Mutations in a nanobody directed against a Bdellovibrionales nitrite reductase

The site posed a problem of mixed chemistry. Small and hydrophobic side chains on a helical surface lay beside charged residues and the exposed backbone of a strand and several loops, so a binder had to cover the nonpolar parts without stranding the polar ones. The target was a nitrite reductase from Bdellovibrionales, possibly a single domain of it, and the binder was a 114-residue nanobody. All structures, and all verdicts on whether a mutation helped, hurt or left binding unchanged, came from computation rather than measurement.

Target sequence: MSMIFEAQIAGRDEIRLEKDADGQFHLSGVGGPDLLQHLKSLREQLGQPIEQWTVPEGAGLADMLVREVILKAQGKWAFPFCESELCHCRGIPTAVVDSAVLTGAHDPRIVSEQTSASTACGTCRPDVEAIIKYRKGE

Starting nanobody: QVQLVESGGGLVQAGGSLRLSCAASGSISGALFMGWYRQAPGKQRELVAAIINGVETHYADSVKGRFTLSRDNAKNTVYLQMNSLKPEDTAVYYCNVILDGGYWGQGTQVTVSS

Predicted complex (target, then binder):
Amino acid sequence: MSMIFEAQIAGRDEIRLEKDADGQFHLSGVGGPDLLQHLKSLREQLGQPIEQWTVPEGAGLADMLVREVILKAQGKWAFPFCESELCHCRGIPTAVVDSAVLTGAHDPRIVSEQTSASTACGTCRPDVEAIIKYRKGE
Amino acid sequence: QVQLVESGGGLVQAGGSLRLSCAASGSISGALFMGWYRQAPGKQRELVAAIINGVETHYADSVKGRFTLSRDNAKNTVYLQMNSLKPEDTAVYYCNVILDGGYWGQGTQVTVSS
Repeated sequence: MSMIFEAQIAGRDEIRLEKDADGQFHLSGVGGPDLLQHLKSLREQLGQPIEQWTVPEGAGLADMLVREVILKAQGKWAFPFCESELCHCRGIPTAVVDSAVLTGAHDPRIVSEQTSASTACGTCRPDVEAIIKYRKGE
Repeated sequence: QVQLVESGGGLVQAGGSLRLSCAASGSISGALFMGWYRQAPGKQRELVAAIINGVETHYADSVKGRFTLSRDNAKNTVYLQMNSLKPEDTAVYYCNVILDGGYWGQGTQVTVSS
């Protein structure tokens, strides 16, 4: 039985990691130079136990996507907010906040400027901060 | 640096239609977010419609079935087709794109008279 792990920005950076029925991993993806370099590095590690794979520590888009797919494959992906709507006061979906963080909004104020999240009551500010911290690998 | 310019706003009677355009100064094909917000007088800005992560389309409940978001990547333009307009749709409409940072347009006024 095969398992599929994905992280992607559609039409931009896409990573797919498939574990086949024999337990072997197959890596595919498309994207910019930073992502392709990460895929080359990960492809060299597929023969090692998954616990030994290098998880990227950087805060760039490619780092975050590769980290996501590896953590999913390790069973360690635990995104810090599970509801579809993060900011109820402004009706801002969680995915919109995550999009800002993926493009470098690593300060809650910048997230608010880009998305309008947490600009009313401020009750979702800790959740925005948790998403930033998690995406940065902290 | 990307600049966004909205157009297509105006005065229209209830039940009418308008099509808003948001022209970008550069490619937006890889944007993680492309969408429209609106802000009515005395109210807070709210999300109206968006394409999220290039594939997921989101609409506010108040506009579902009446508004349609689309894009033309060759023209670097995002469109909002607004049908069956109501007076409560009166607002300044803002284009927003998240690409390599967040970008906002200057806004275009939509006024729906009864």

Residues were numbered sequentially along each chain, not by an antibody scheme. In the starting model, the nanobody's CDR1 met target Ile9, Arg12 and the helical stretch from Val96 to Thr103. CDR2 lay between the target's Gln8–Ala10 segment and Pro93–Val96, while CDR3 reached target Arg12, Ala100 and Thr103. Framework residues contacted the target around Arg90 and Thr115. Each variant was built on and compared with the current lead, initially this design.

Variant 1 changed glycine 54 to methionine in CDR2, with isoleucine 98 to leucine and leucine 99 to tyrosine in CDR3. Predicted affinity was much higher, and it became the current lead. Met54 rested against target Ala10, which glycine had only grazed. Leu98 kept the contact with target Ala100 and traded Thr103 for Ser99 and Gln114, while Tyr99 preserved a backbone hydrogen bond to target Arg12. Better packing may have helped, but the three contributions could not be separated.

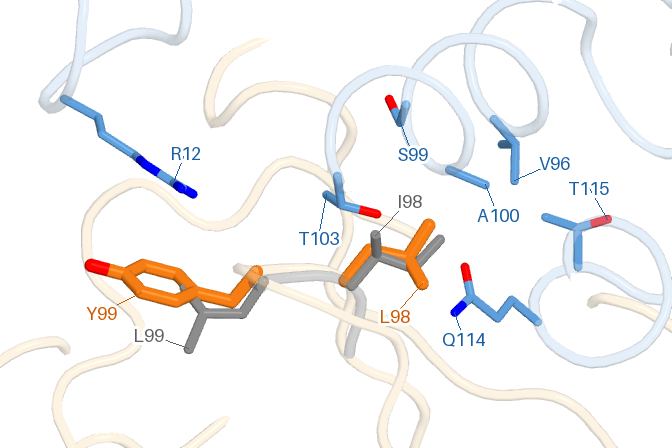
Isoleucine 98 to leucine and leucine 99 to tyrosine, with old side chains in gray, new ones in orange, and target residues including Arg12, Ala100 and Gln114 in blue. In every panel, a dashed line is a polar contact in that particular model; some don't hold up in repeat predictions, and the text doesn't count them.

Variant 2, glycine 30 to lysine in CDR1, was predicted to bind much more weakly. Lys30 lay against target Gly11 and Arg12 and hydrogen-bonded to the Gly11 backbone, but glycine's backbone bond to Arg12 was gone. The binder's Leu32 and Asn53 also lost hydrogen bonds to target Ser99 and Gln8, respectively. Adding a side chain here seemed to disturb the fit of the loop.

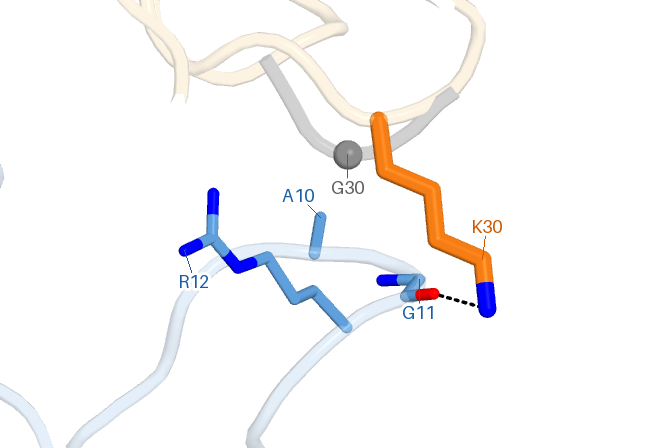
Glycine 30 to lysine, beside target Ala10, Gly11 and Arg12.

Variant 3 paired leucine 32 to phenylalanine in CDR1 with leucine 98 to methionine, and was expected to be a much weaker binder. Leu32 had nestled among target Ile9, Ser99, Leu102 and Thr103, with Leu98 against the same helix. No reliable complex emerged, so neither mutation could be singled out.

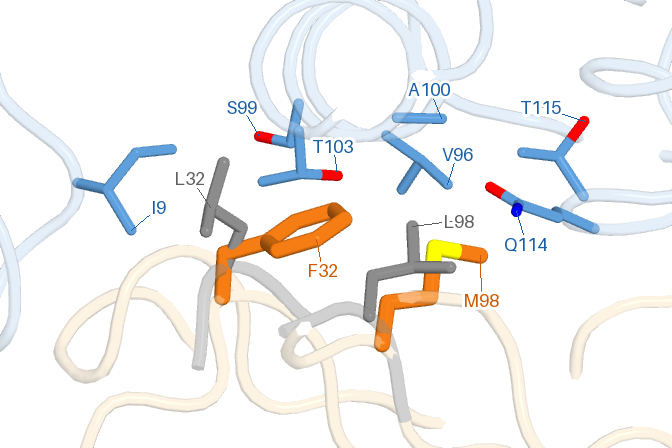
Leucine 32 to phenylalanine and leucine 98 to methionine, with target Ile9, Ser99, Ala100 and Thr103.

In variant 4, phenylalanine 33 to valine (CDR1), histidine 58 to methionine (CDR2) and glycine 102 to glutamine (CDR3) were together predicted to weaken binding greatly. The original residues had covered target Val96, covered Pro93 and brushed Gln114, respectively. The new binding geometry was too uncertain to reveal a cause.

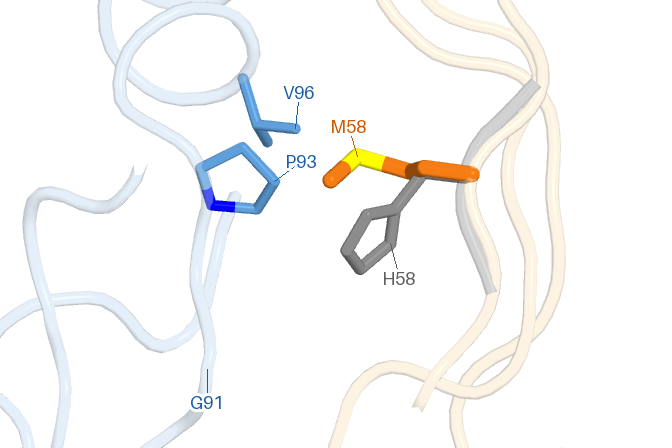
Histidine 58 to methionine near target Gly91, Pro93 and Val96, with the variant laid onto the earlier design's pose.

Variant 5 combined methionine 54 to valine with two CDR3 mutations, asparagine 96 to tyrosine and tyrosine 99 to tryptophan. It was a far poorer predicted binder and could not be placed reliably. Larger rings might have crowded CDR3 near target Gln114 and Arg12, but no contacts were available to test this.

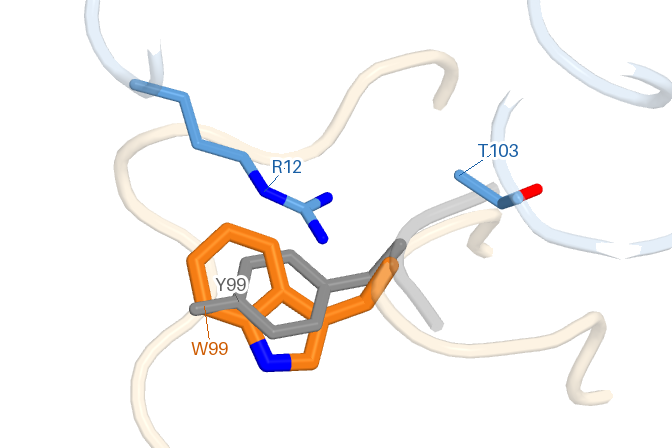
Tyrosine 99 to tryptophan, with target Arg12 and Thr103.

Variant 6 carried only leucine 32 to methionine, and predicted affinity was much lower. Methionine reached the same four target residues, but the backbone hydrogen bonds from binder position 32 to target Ser99 and from binder Gly30 to target Arg12 disappeared. A flexible, unbranched chain may have supported CDR1 less well.

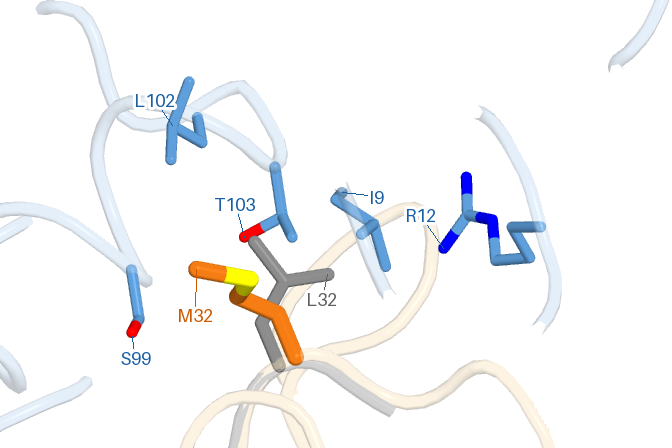
Leucine 32 to methionine, among target Ile9, Ser99, Leu102 and Thr103.

Variant 7, leucine 32 to lysine with tyrosine 99 to glutamate, was predicted to bind far more weakly. Its orientation on the target was unresolved. Burying lysine's charge beside target Ile9 and Leu102 would probably be costly, and any attraction between glutamate and target Arg12 did not rescue the pair.

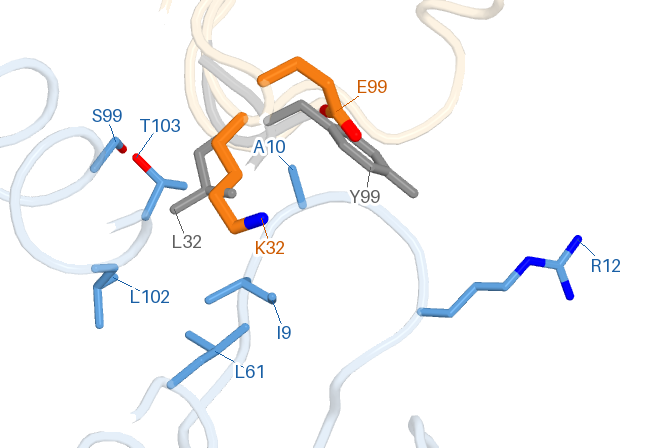
Leucine 32 to lysine and tyrosine 99 to glutamate, with target Ile9, Arg12 and Leu102.

Variant 8 introduced serine 29 to histidine and leucine 32 to isoleucine, both in CDR1. Predicted affinity was essentially unchanged, and the current lead was kept. His29 only skimmed target Gly11, while Ile32 retained leucine's packing partners. The same two backbone bonds were lost as with methionine, so their loss alone could not explain variant 6. Side-chain shape may have mattered more.

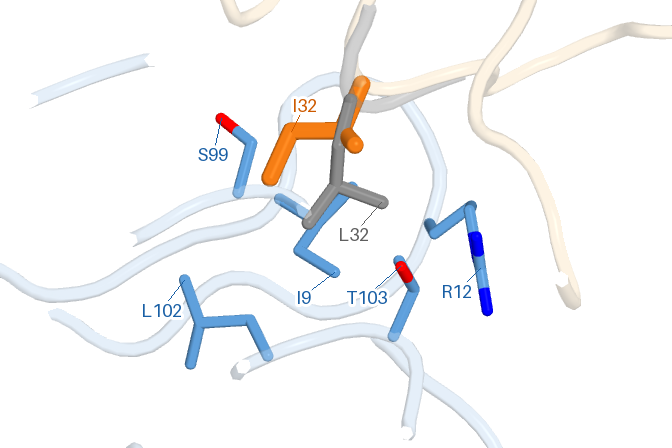
Leucine 32 to isoleucine, among target Ile9, Ser99, Leu102 and Thr103.

In variant 9, asparagine 53 to glycine in CDR2 and tyrosine 99 to alanine gave much lower predicted affinity. Asn53 had hydrogen-bonded to the backbone of target Gln8 and Ala10, which glycine had no side chain to do. Tyr99 had bonded through its own backbone, leaving the role of its ring unclear. No dependable model of the complex was obtained.

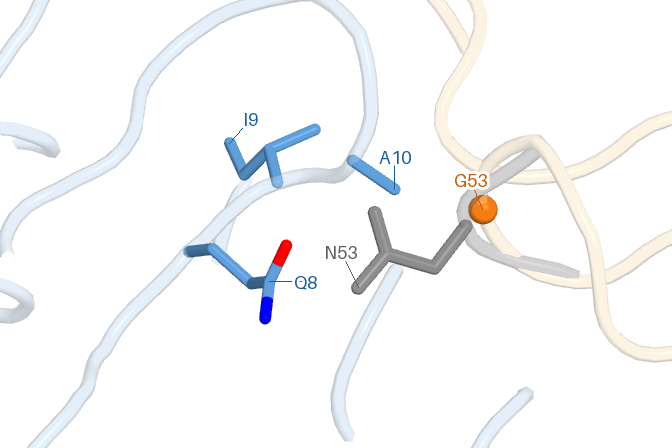
Asparagine 53 to glycine, beside target Gln8, Ile9 and Ala10.

Variant 10 changed leucine 32 to tyrosine, asparagine 53 to leucine and methionine 54 to isoleucine, and was a poorer predicted binder. Tyr32 left target Leu102 and Thr103 for Val96 and Ala100, bonding to the latter's backbone. Leu53 replaced asparagine's hydrogen bonds with a contact to target Ala95, while Ile54 stayed on Ala10. Framework contacts also rearranged, with binder Gln44 losing its bond to target Arg90, which suggested a shift of the whole nanobody.

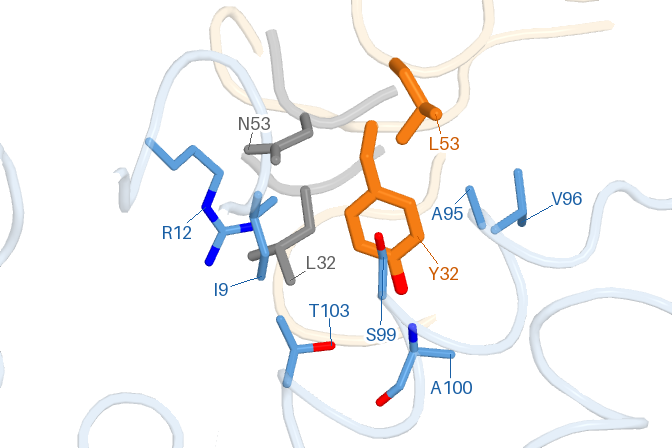
Leucine 32 to tyrosine and asparagine 53 to leucine, with target Ile9, Ala95, Val96 and Ala100.

Variant 11, asparagine 53 to arginine, was predicted to strengthen binding and became the current lead. In place of asparagine's bonds to the target backbone, arginine lay along target Ile9 and formed a salt bridge with Asp98. Its long aliphatic stem and charged tip suited these two partners, apparently outweighing repulsion from the target's nearby Arg135.

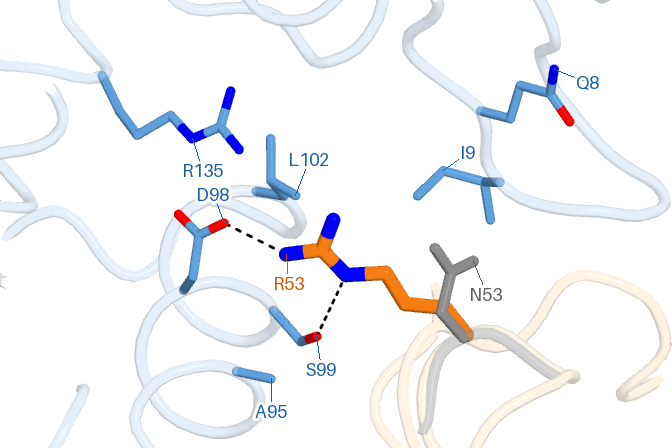
Asparagine 53 to arginine, with target Ile9, Asp98 and Arg135.

Variant 12 altered CDR2 with methionine 54 to tyrosine, glutamate 56 to tyrosine and histidine 58 to alanine. It was expected to be a much weaker binder. Tyr54 found no stable partner, Tyr56 merely brushed target Ala95 as glutamate had, and Ala58 scarcely reached target Pro93. Binder Arg53 also left target Ile9, and binder Gly30 lost its bond to Arg12. The added rings appeared to offer little in return for the lost contacts.

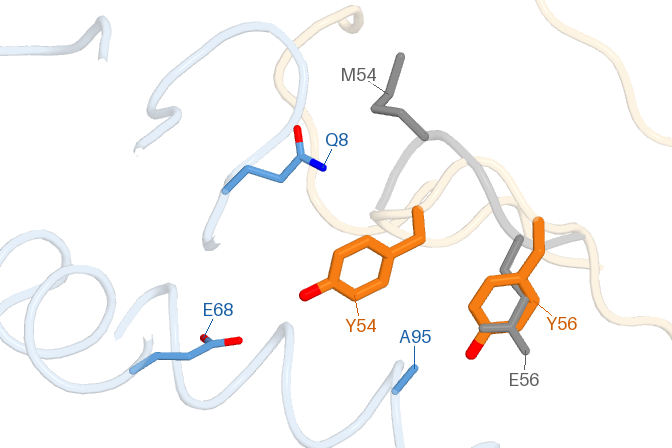
Methionine 54 to tyrosine and glutamate 56 to tyrosine near target Gln8, Glu68 and Ala95, with the old binder laid onto the new pose.

Variant 13, phenylalanine 33 to valine with methionine 54 to glycine, was predicted to bind more tightly and became the current lead. Val33 still covered target Val96. Gly54 gave up most of the contact with target Ala10, but binder Arg53 gained a backbone-to-backbone hydrogen bond to that residue. Smaller side chains may have let CDR2 settle against the target, although binder Leu32 lost its bond to target Ser99 and some packing was lost elsewhere. Neither mutation was tested alone, but valine 33 was evidently not enough by itself to explain variant 4.

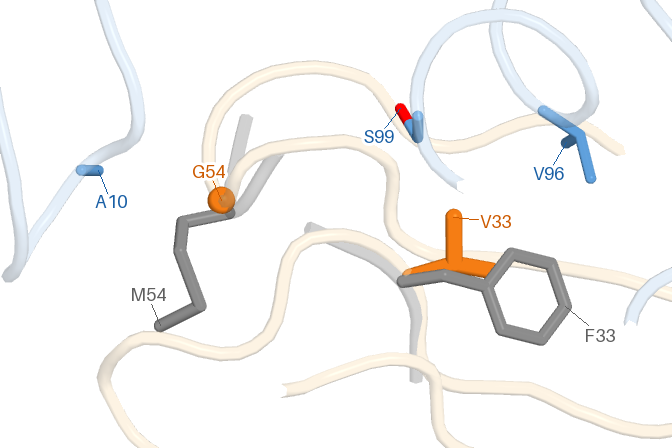
Phenylalanine 33 to valine and methionine 54 to glycine, with target Ala10, Val96 and Ser99.

Variant 14 combined serine 29 to threonine, glycine 30 to leucine and, in CDR3, glycine 101 to proline. Predicted affinity was far lower. Thr29 made no lasting contact, Leu30 only grazed target Gly11 and Arg12, and Pro101 hardly reached target Gln114. The backbone bonds from binder positions 30 and 99 to target Arg12 were lost, as was that from Arg53 to target Ala10. Replacing either glycine could have restricted the loop shapes these bonds required.

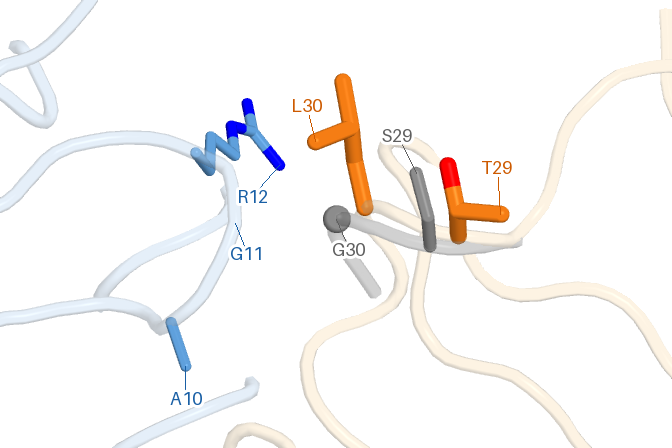
Glycine 30 to leucine and serine 29 to threonine, beside target Ala10, Gly11 and Arg12.

Variant 15 carried serine 29 to lysine, leucine 32 to phenylalanine and, in CDR3, aspartate 100 to asparagine. It was predicted to bind about as well as the current lead, which was retained. Phe32 kept most of leucine's partners, exchanging target Ser99 for Leu61, and binder Arg53 gained a bond to the target's Ala95 backbone. Positions 29 and 100 remained peripheral. Unlike in variant 3, phenylalanine was accommodated in this background.

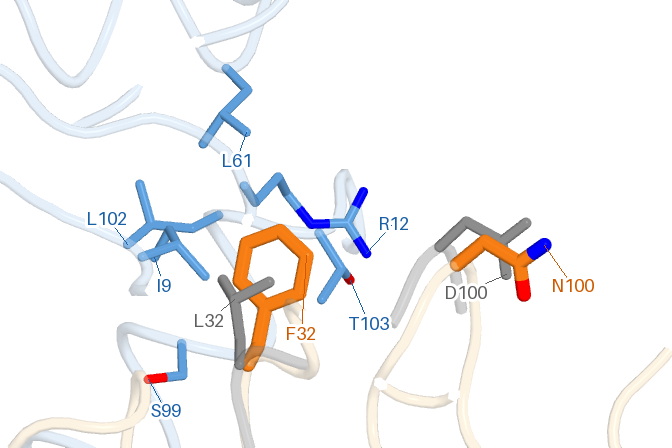
Leucine 32 to phenylalanine and aspartate 100 to asparagine, with target Ile9, Leu61, Leu102 and Thr103.

Variant 16, glycine 30 to asparagine, was predicted to weaken binding. Asn30 sat against target Gly11 and Arg12 but lacked the backbone bond to Arg12, as had lysine and leucine. The pattern suggested that this position depended on glycine's small size or backbone freedom.

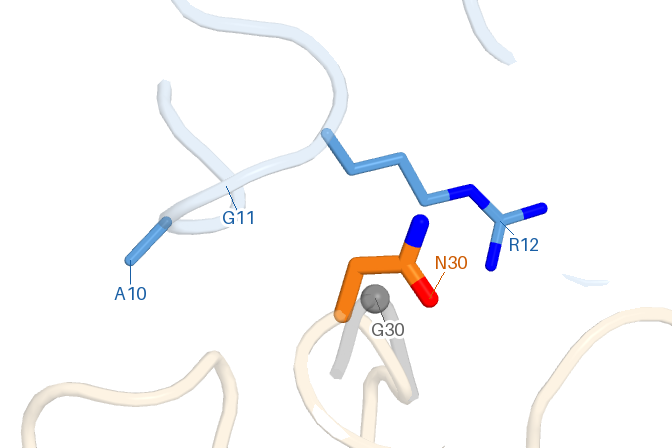
Glycine 30 to asparagine, beside target Ala10, Gly11 and Arg12.

The best design overall was variant 13, which had a confidently modelled interface and much higher predicted affinity than the start. It carried phenylalanine 33 to valine, asparagine 53 to arginine, isoleucine 98 to leucine and leucine 99 to tyrosine, with position 54 back at glycine.

Final nanobody: QVQLVESGGGLVQAGGSLRLSCAASGSISGALVMGWYRQAPGKQRELVAAIIRGVETHYADSVKGRFTLSRDNAKNTVYLQMNSLKPEDTAVYYCNVLYDGGYWGQGTQVTVSS

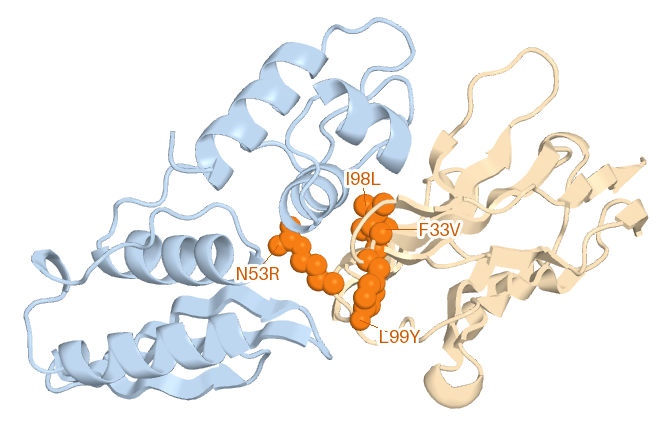
The whole final complex, with the target in pale blue, the binder in pale orange and side chains that differ from the start as orange spheres.

For this target, the predictions favored glycine at binder position 30, bonded through its backbone to target Arg12, and arginine at 53, spanning target Ile9 and Asp98. Position 32 suited leucine against target Ile9, Leu102 and Thr103, with isoleucine or phenylalanine tolerated in some combinations. Small residues at 33 and 54 were favored as a pair, as were Leu98 and Tyr99 within the group that introduced them. The best design also kept binder Ile52 on target Ala95 and Val96, and His58 on Pro93. Its framework residues Tyr37, Gln44, Leu47 and Trp104 held the target around Arg90 and Glu113–Thr115, although they were never varied. The predictions argued against a side chain at 30 and methionine at 32. Less certainly, because other mutations accompanied them, they also disfavored a charge at 32, loss of the polar side chain at 53, and added aromatic bulk at 54 and 56.